A tyrosine on a strand of the target, an FCP1 homology domain-containing protein from the Microgenomates group, met the binder through both packing and backbone hydrogen bonds. The 64-residue minibinder slotted its own strand between this strand and another, while its helices covered the adjoining surface. All structures and binding outcomes here were predicted by a model, and none was measured.

Target: MFFMLQNTHIYNVNVYKETLEVLEKLKDKYRLGIYSEGTKKFQNHKFKSLGLNKYFDKDLIFIVDAKDTKEVLEKIPKDAIIVDDKETICEFLTKNEIRAIWLNRKDNRKSDKCETIYSLFELPVIL

Starting binder: NSGLPPFLFSTRPDPNVELDPDDDSEEGQEKFQKVLLRGVLSLLSGQPVSDEEVDAAYDYVASQ

This is the structural model for those sequences.
Amino acid sequence: MFFMLQNTHIYNVNVYKETLEVLEKLKDKYRLGIYSEGTKKFQNHKFKSLGLNKYFDKDLIFIVDAKDTKEVLEKIPKDAIIVDDKETICEFLTKNEIRAIWLNRKDNRKSDKCETIYSLFELPVIL
Amino acid sequence: NSGLPPFLFSTRPDPNVELDPDDDSEEGQEKFQKVLLRGVLSLLSGQPVSDEEVDAAYDYVASQ
Repeated sequence: MFFMLQNTHIYNVNVYKETLEVLEKLKDKYRLGIYSEGTKKFQNHKFKSLGLNKYFDKDLIFIVDAKDTKEVLEKIPKDAIIVDDKETICEFLTKNEIRAIWLNRKDNRKSDKCETIYSLFELPVIL
Repeated sequence: NSGLPPFLFSTRPDPNVELDPDDDSEEGQEKFQKVLLRGVLSLLSGQPVSDEEVDAAYDYVASQ
């Protein structure tokens, strides 16, 4: 009975429409996943629900104690592309030969050490 | 599919949501997935995401 949800949240769906459109474009070309800080015990928590399986690959959910250590790099597929809004994370990944894209929403500065974009809408263009 | 290259959204945890890593129930799984979805939405929007917004987005995605 999700028809009622769509009717009562028309404005809210429109707020996320642009985000979902970007996800739709990317999922045709990429296996989408998540690289998150958190307790490693959650890495073994099985991502069984089908709610997010439309967009995200359950085998690409990485939950790590810290995102900028050499130990963690061994878990990431080497051909992965990663987007983060933290410059230091993206520069660390780039230094270690993982393509990382810094999403800078704060100003117009470009990093000297990693790819920089300023809007999520640039992702389908550069990918 | 195994042929497509990985693309990862690099996110941070929601410190206000307490999760039980041993909770394999449907409700526990949904709560865990909402935490992950909130991180992705926050990354892409640049703003904190309310519980109502996460619930709406999750229900929309699950209905597709």

Each mutant was made from the incumbent, the best binder so far, and compared with it.

Per the model, p.Phe32Leu/p.Glu53Ala/p.Asp59Asn/p.Val61Phe probably left affinity unchanged, so the start remained the incumbent. The larger Phe61 added packing against target Leu20 and Leu23, while binder position 32 lost target Ile63 and position 53 lost its hydrogen bond to target Tyr16. Gains and losses may have cancelled.

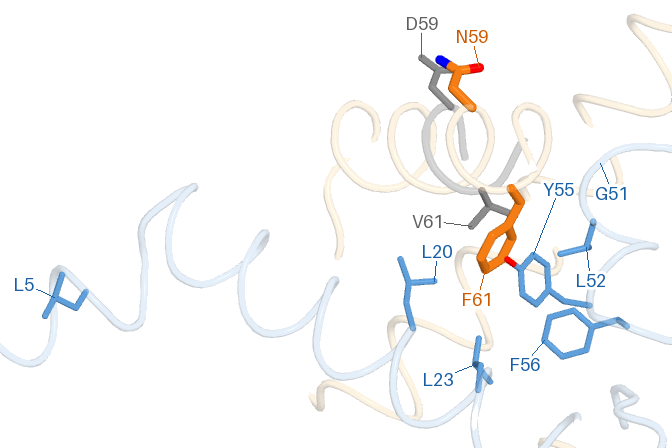
Edits p.Val61Phe/p.Asp59Asn with target Leu20, Leu23 and Tyr55 (old side chains gray, new orange, target blue). Each close-up shows one of several predicted models, with close polar atoms joined by dashes; the text follows the consensus of the predictions, so the two can differ.

Benchmarked against the incumbent, p.Asp23Glu/p.Leu36Trp/p.Asp59Glu/p.Ala62Gly ranked lower for predicted binding. Binder Trp36 kept leucine's contacts with target Ile34 and Phe47 and added Phe42. Nearby, binder Phe32 and Val40 lost target Ile63 and Ile34 respectively, suggesting that the indole crowded its neighbours.

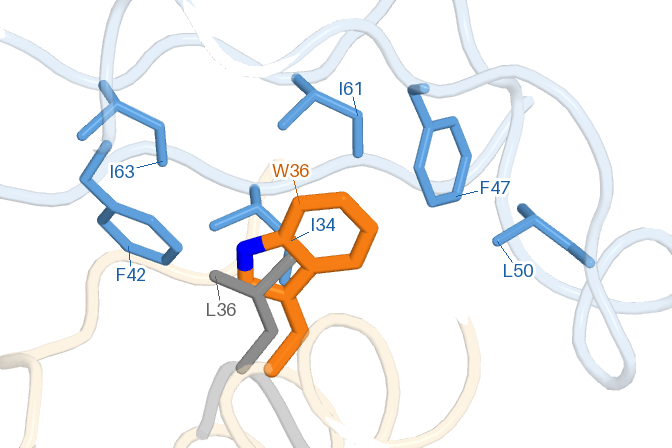
Edit p.Leu36Trp with target Ile34, Phe42 and Phe47.

The affinity of p.Phe9Arg/p.Pro13Asp/p.Gln29Leu/p.Gln64Glu was estimated to be far below the incumbent's. On the binder strand, Phe9 had nestled among target Leu23, Leu32, Phe56 and Val83. Burying a charge there was plausibly costly, but the mutant could not be placed reliably, leaving its contacts unknown.

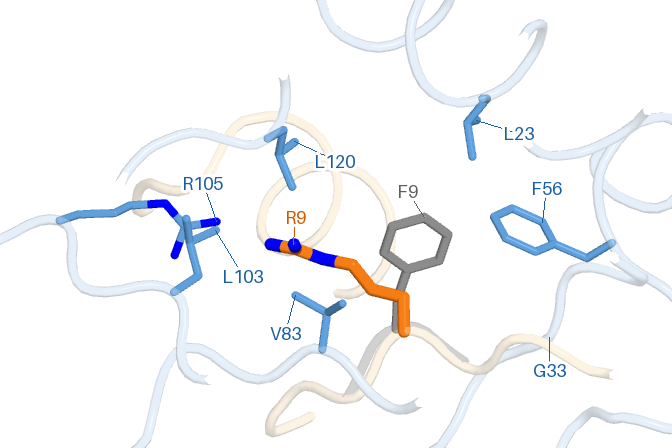
Edit p.Phe9Arg with target Leu23, Phe56 and Val83.

With p.Leu4Lys/p.Thr11Trp/p.Gln33Gly, modelled target engagement was reduced. Binder Lys4 and Trp11 gained packing, though the latter gave up threonine's hydrogen bond to target Ser36. In the binder's first helix, Gly33 lacked glutamine's packing against target Phe47 and its bonds to the nearby backbone, losses that may have outweighed the gains.

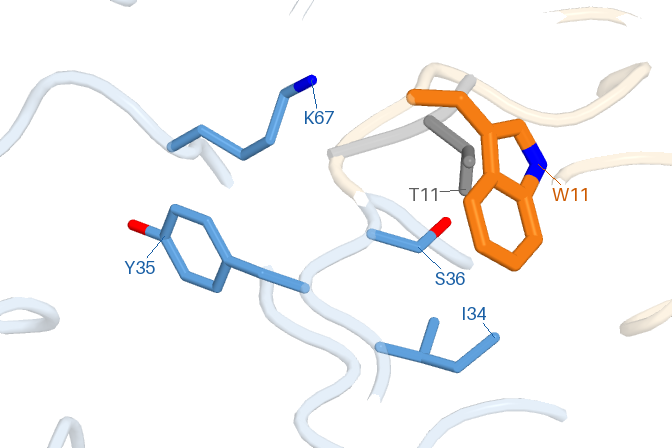
Edit p.Thr11Trp with target Ile34, Tyr35 and Ser36.

According to the model, p.Asn1Glu/p.Thr11Val/p.Pro13Leu probably boosted affinity, and this mutant became the incumbent. In the loop after the binder strand, Leu13 exchanged proline's contact with target Glu37 for Ser36, Phe42 and Ile63. Binder Val11 retained backbone pairing with target Tyr35, and position 1 stayed peripheral. The added hydrophobic packing may have helped, although no edit was tested alone.

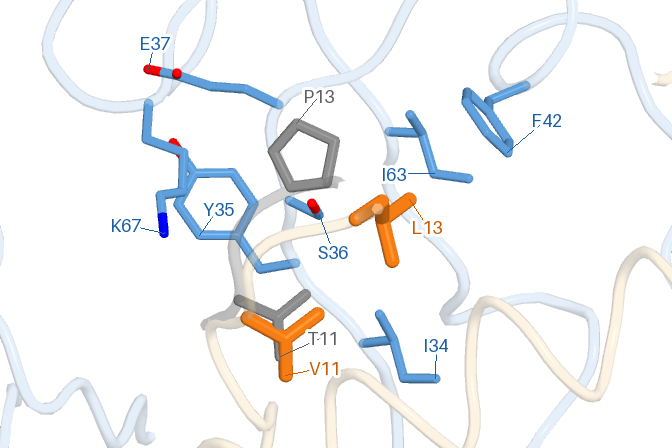
Edits p.Thr11Val/p.Pro13Leu with target Tyr35, Ser36, Phe42 and Ile63.

Against this incumbent, p.Leu36Tyr/p.Val61Leu/p.Ala62Val ranked about equally for predicted binding and was not kept. Binder Tyr36 left target Ile34 but reached Phe42 and Ile61 and hydrogen-bonded to His45. Binder Leu61 added target Leu23. The binder loop's lost contacts with target His45 and Lys48 possibly offset these additions.

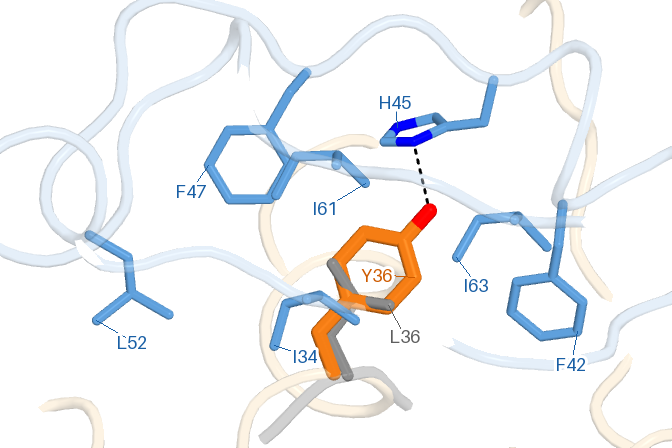
Edit p.Leu36Tyr with target Phe42, His45 and Ile61.

For p.Leu19Phe/p.Leu41Phe/p.Leu43Phe, estimated affinity was lower than the incumbent's. Binder Phe19 added target Lys41, binder Phe43 added target Val83, and binder Phe41 traded target Thr19 for Leu20. Some contacts along the target loop around His45 disappeared, but the contacts did not clearly explain the decline.

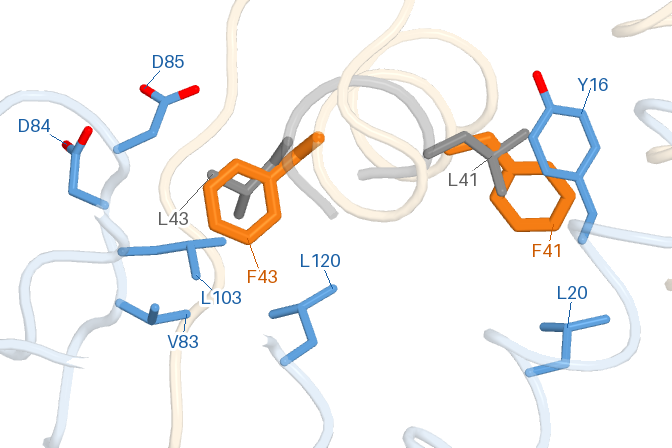
Edits p.Leu43Phe/p.Leu41Phe with target Tyr16, Leu20, Val83 and Asp85.

The computed effect of p.Asp24Asn/p.Glu26Leu/p.Gln29Asn/p.Leu37Ile was weaker engagement. The binder's shorter Asn29 still bonded to the backbone of target Lys48 but no longer to that of Lys46. Removing the acids at binder positions 24 and 26 may also have lessened attraction to this lysine-bearing loop.

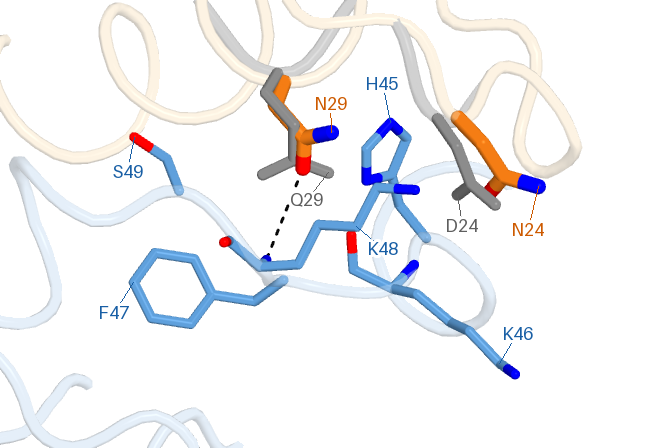
Edits p.Gln29Asn/p.Asp24Asn with target Lys46 and Lys48.

Per the model, p.Phe9Leu/p.Ser10Pro/p.Val40Trp/p.Ala57Tyr probably lowered affinity sharply. Binder Leu9 retained only target Phe56 from the pocket that phenylalanine had filled, and binder Pro10 lost serine's hydrogen bonds to target Lys67, Val83 and Asp84. Proline lacks a backbone amide hydrogen, so it likely disrupted strand pairing.

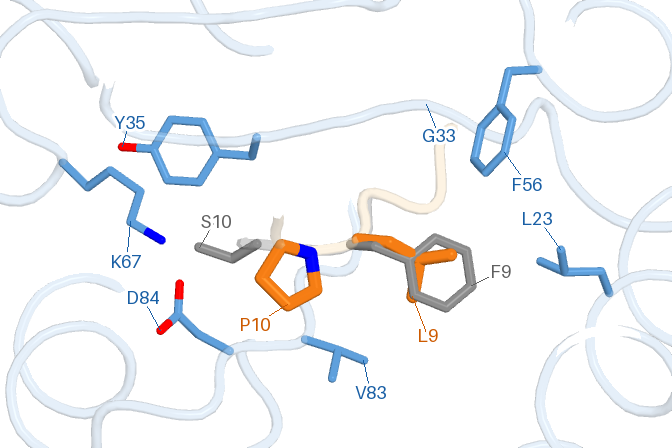
Edits p.Phe9Leu/p.Ser10Pro with target Phe56, Lys67, Val83 and Asp84.

Compared with the incumbent, p.Pro6Gly/p.Gln29Phe/p.Ala56His ranked lower for predicted binding. Binder Gly6 stayed paired with target Ile81 but lost proline's packing against Leu60, Pro77, Asp79 and Ala80. Binder Phe29 replaced hydrogen bonds with packing against target Leu50 and Leu52. Either loss could have outweighed binder His56's new bond to target Tyr16.

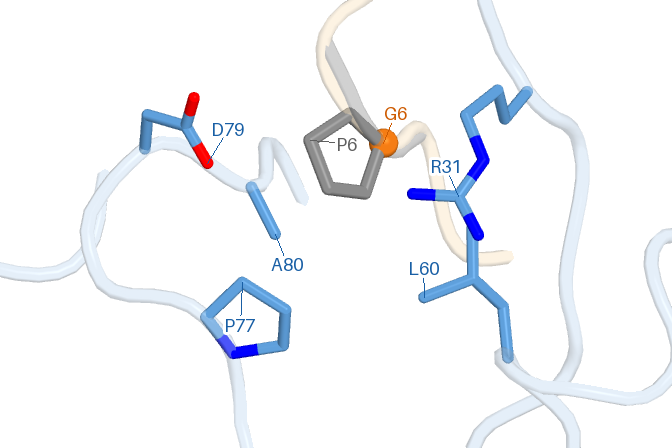
Edit p.Pro6Gly with target Leu60, Pro77, Asp79 and Ala80.

The affinity of p.Asp14Tyr/p.Leu19Ala/p.Leu41Tyr was estimated to be below the incumbent's. In the binder loop, Ala19 largely lost leucine's hold on target Phe42 and His45, a plausible cost. Binder Tyr14 found no lasting partner, and Tyr41 merely preserved contact with target Tyr16 and Thr19.

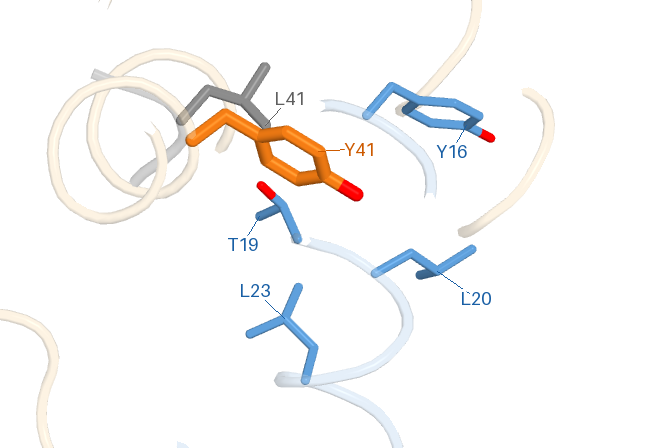
Edit p.Leu41Tyr with target Tyr16 and Thr19.

With p.Asp14Tyr/p.Asp23Tyr/p.Leu41Met/p.Tyr60Val, predicted engagement fell. Binder Tyr23 settled against target His45, and binder Met41 extended to target Val15. In the binder's second helix, however, Val60 scarcely reached target Leu20, which tyrosine had covered, perhaps leaving hydrophobic surface exposed.

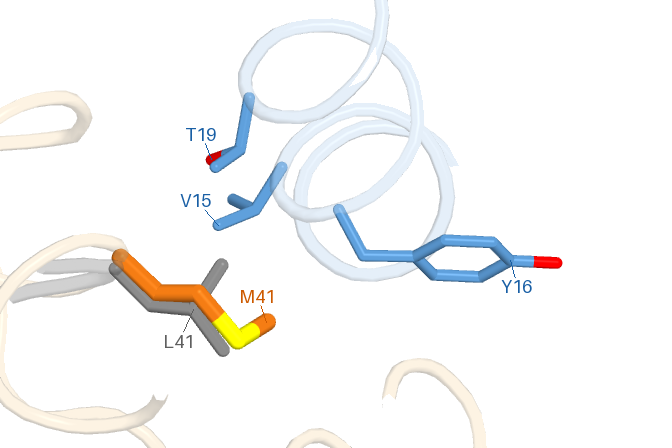
Edit p.Leu41Met with target Val15, Tyr16 and Thr19.

The model indicated that p.Ser10Ala/p.Leu37Pro/p.Ala56Met probably cut affinity greatly. Without a hydroxyl, binder Ala10 lost the hydrogen bonds to target Lys67 and Asp84. Binder Pro37 shifted from target Leu52 to Leu50 and Gly51 and may have distorted its helix, while binder Met56 left target Tyr16.

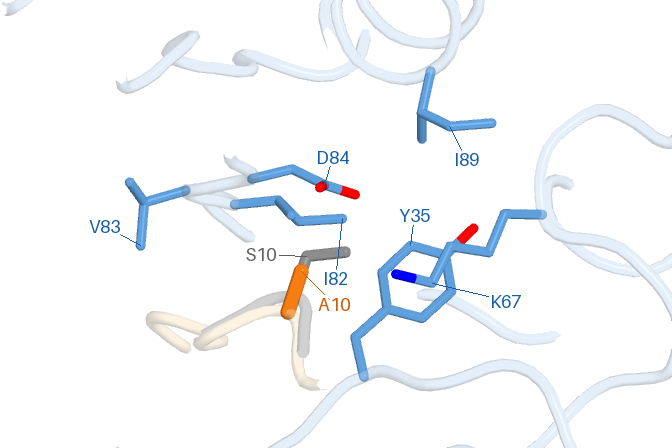
Edit p.Ser10Ala with target Tyr35, Lys67 and Asp84.

Set against the incumbent, p.Leu8Met/p.Leu43Lys/p.Tyr60Leu ranked lower for computed binding. Binder Lys43 formed salt bridges with target Asp84 and Asp85, where leucine had packed. These apparently did not compensate for other changes, including binder position 8 losing target Ala80 and position 60 losing target Leu20.

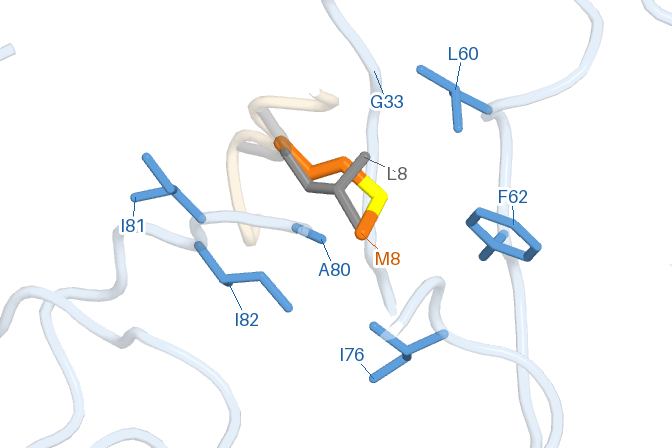
Edit p.Leu8Met with target Phe62, Ala80 and Ile82.

For p.Arg12Glu/p.Glu26Asp/p.Gly28Glu/p.Gln29Asn, affinity was estimated to exceed the incumbent's, and these edits were carried forward. Binder Arg12 had paired with target Asp85 but lay near the like-charged Lys86, with which its glutamate replacement formed a salt bridge. Binder Asp26 gained a bridge to target Lys48, and binder Glu28 rested against target His45. Since p.Gln29Asn had also appeared in a lower-ranked mutant that removed acids, charge matching seemed the likelier explanation.

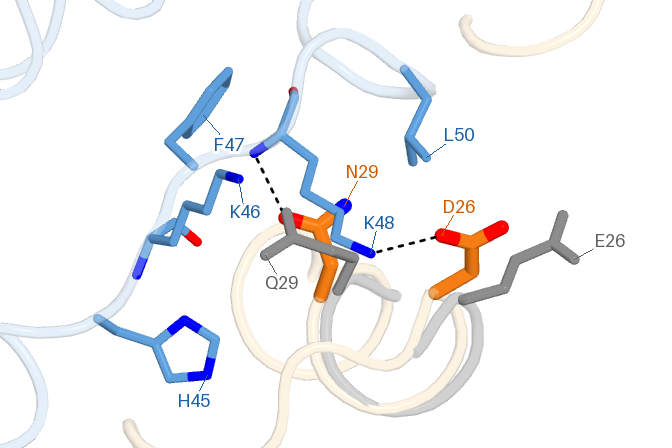
Edits p.Gln29Asn/p.Glu26Asp with target His45, Lys46 and Lys48.

Per the model, p.Pro5Ile/p.Asn29Pro/p.Leu43Val/p.Val61Tyr probably lowered affinity severely. Binder Ile5 added target Ile81, but binder Pro29 lost the hydrogen bond to target Lys48 and may have strained the first helix. Binder Val43 no longer packed against target Asp84 and Asp85, nor binder Tyr61 against target Tyr55.

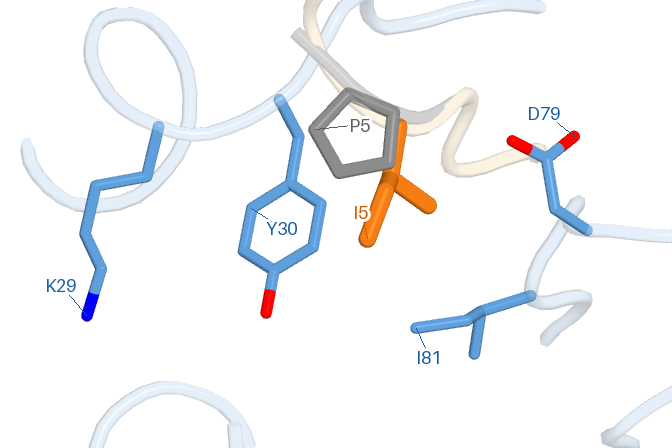
Edit p.Pro5Ile with target Tyr30 and Ile81.

The estimated affinity of p.Leu41Lys/p.Leu44Tyr/p.Glu52Arg was far lower than the incumbent's. Both binder leucines had touched target Thr19, and neither replacement did: Lys41 turned toward target Val15 and Tyr16, and Tyr44 toward target Glu18 and Phe121. Added charge and bulk may have displaced this end of the binder helix.

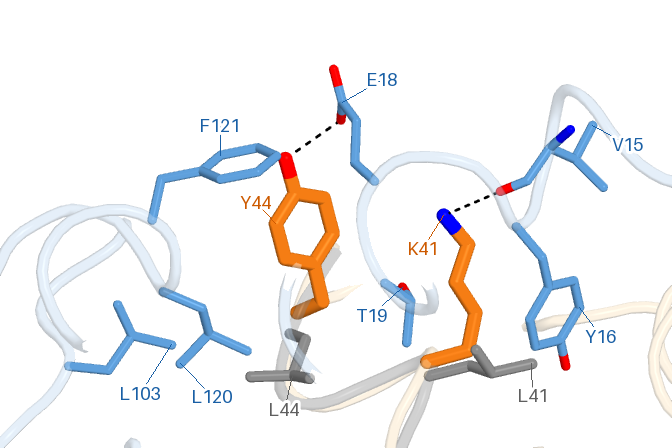
Edits p.Leu44Tyr/p.Leu41Lys with target Val15, Glu18, Thr19 and Phe121.

With p.Phe9Ile/p.Val40Leu/p.Ala56Ile, modelled engagement was greatly reduced. Binder Ile9 kept its backbone pairing but lost target Leu23 and Leu32, while binder positions 40 and 56 lost target Ile34 and Tyr16 respectively. Like leucine, isoleucine seemed too small for the pocket, although position 9 was never edited alone.

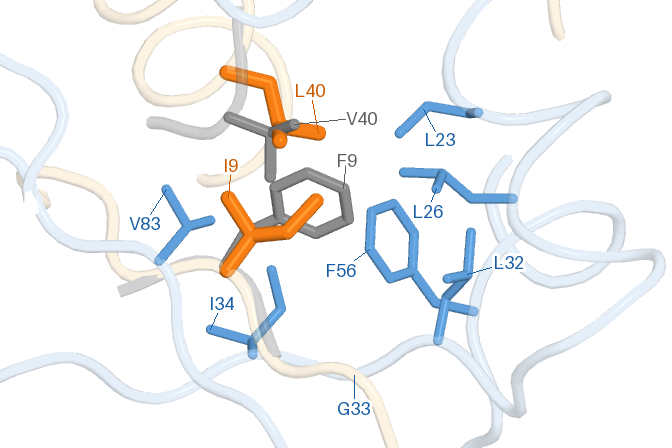
Edits p.Phe9Ile/p.Val40Leu with target Leu23, Leu32, Ile34 and Phe56.

The best design overall carried p.Asn1Glu/p.Thr11Val/p.Arg12Glu/p.Pro13Leu/p.Glu26Asp/p.Gly28Glu/p.Gln29Asn. It ranked above the start for predicted binding, and its interface was modelled with confidence.

Final binder: ESGLPPFLFSVELDPNVELDPDDDSDEENEKFQKVLLRGVLSLLSGQPVSDEEVDAAYDYVASQ

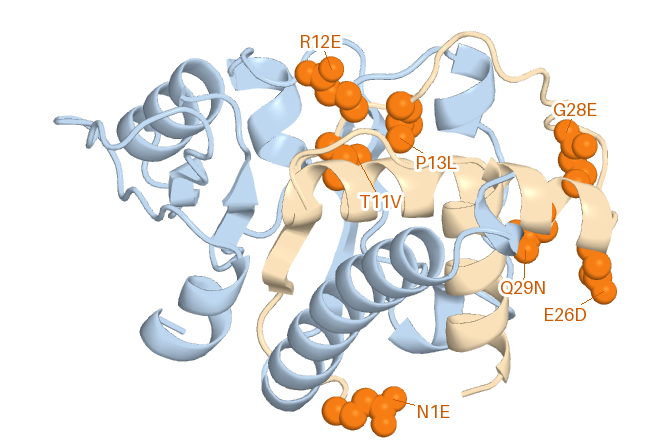
The final complex, with the target pale blue, the binder pale orange and side chains differing from the start as orange spheres.

The predictions favored a binder strand paired along both edges, with Pro6, Phe7 and Leu8 supplying hydrophobic packing, aromatic Phe9 filling the pocket, and the Ser10 hydroxyl bonding to target Lys67 and Asp84. They favored leucines at binder positions 13 and 19 against target Phe42, acids at positions 12, 24 and 26 near target Lys86 and Lys48, and amides at positions 29 and 33 to grip the target loop's backbone. On the binder helices, the preferred design retained aliphatic side chains at 36, 37, 40, 41, 43 and 44, small Ala56 against target Tyr16, and Tyr60 over target Leu20.

Because edits came in groups, these preferences remained inferences. The steepest predicted losses accompanied replacement of binder Phe9 or Ser10, new prolines in the strand or first helix, and charge and bulk at positions 41 and 44. Larger side chains often added contacts without improving predicted binding.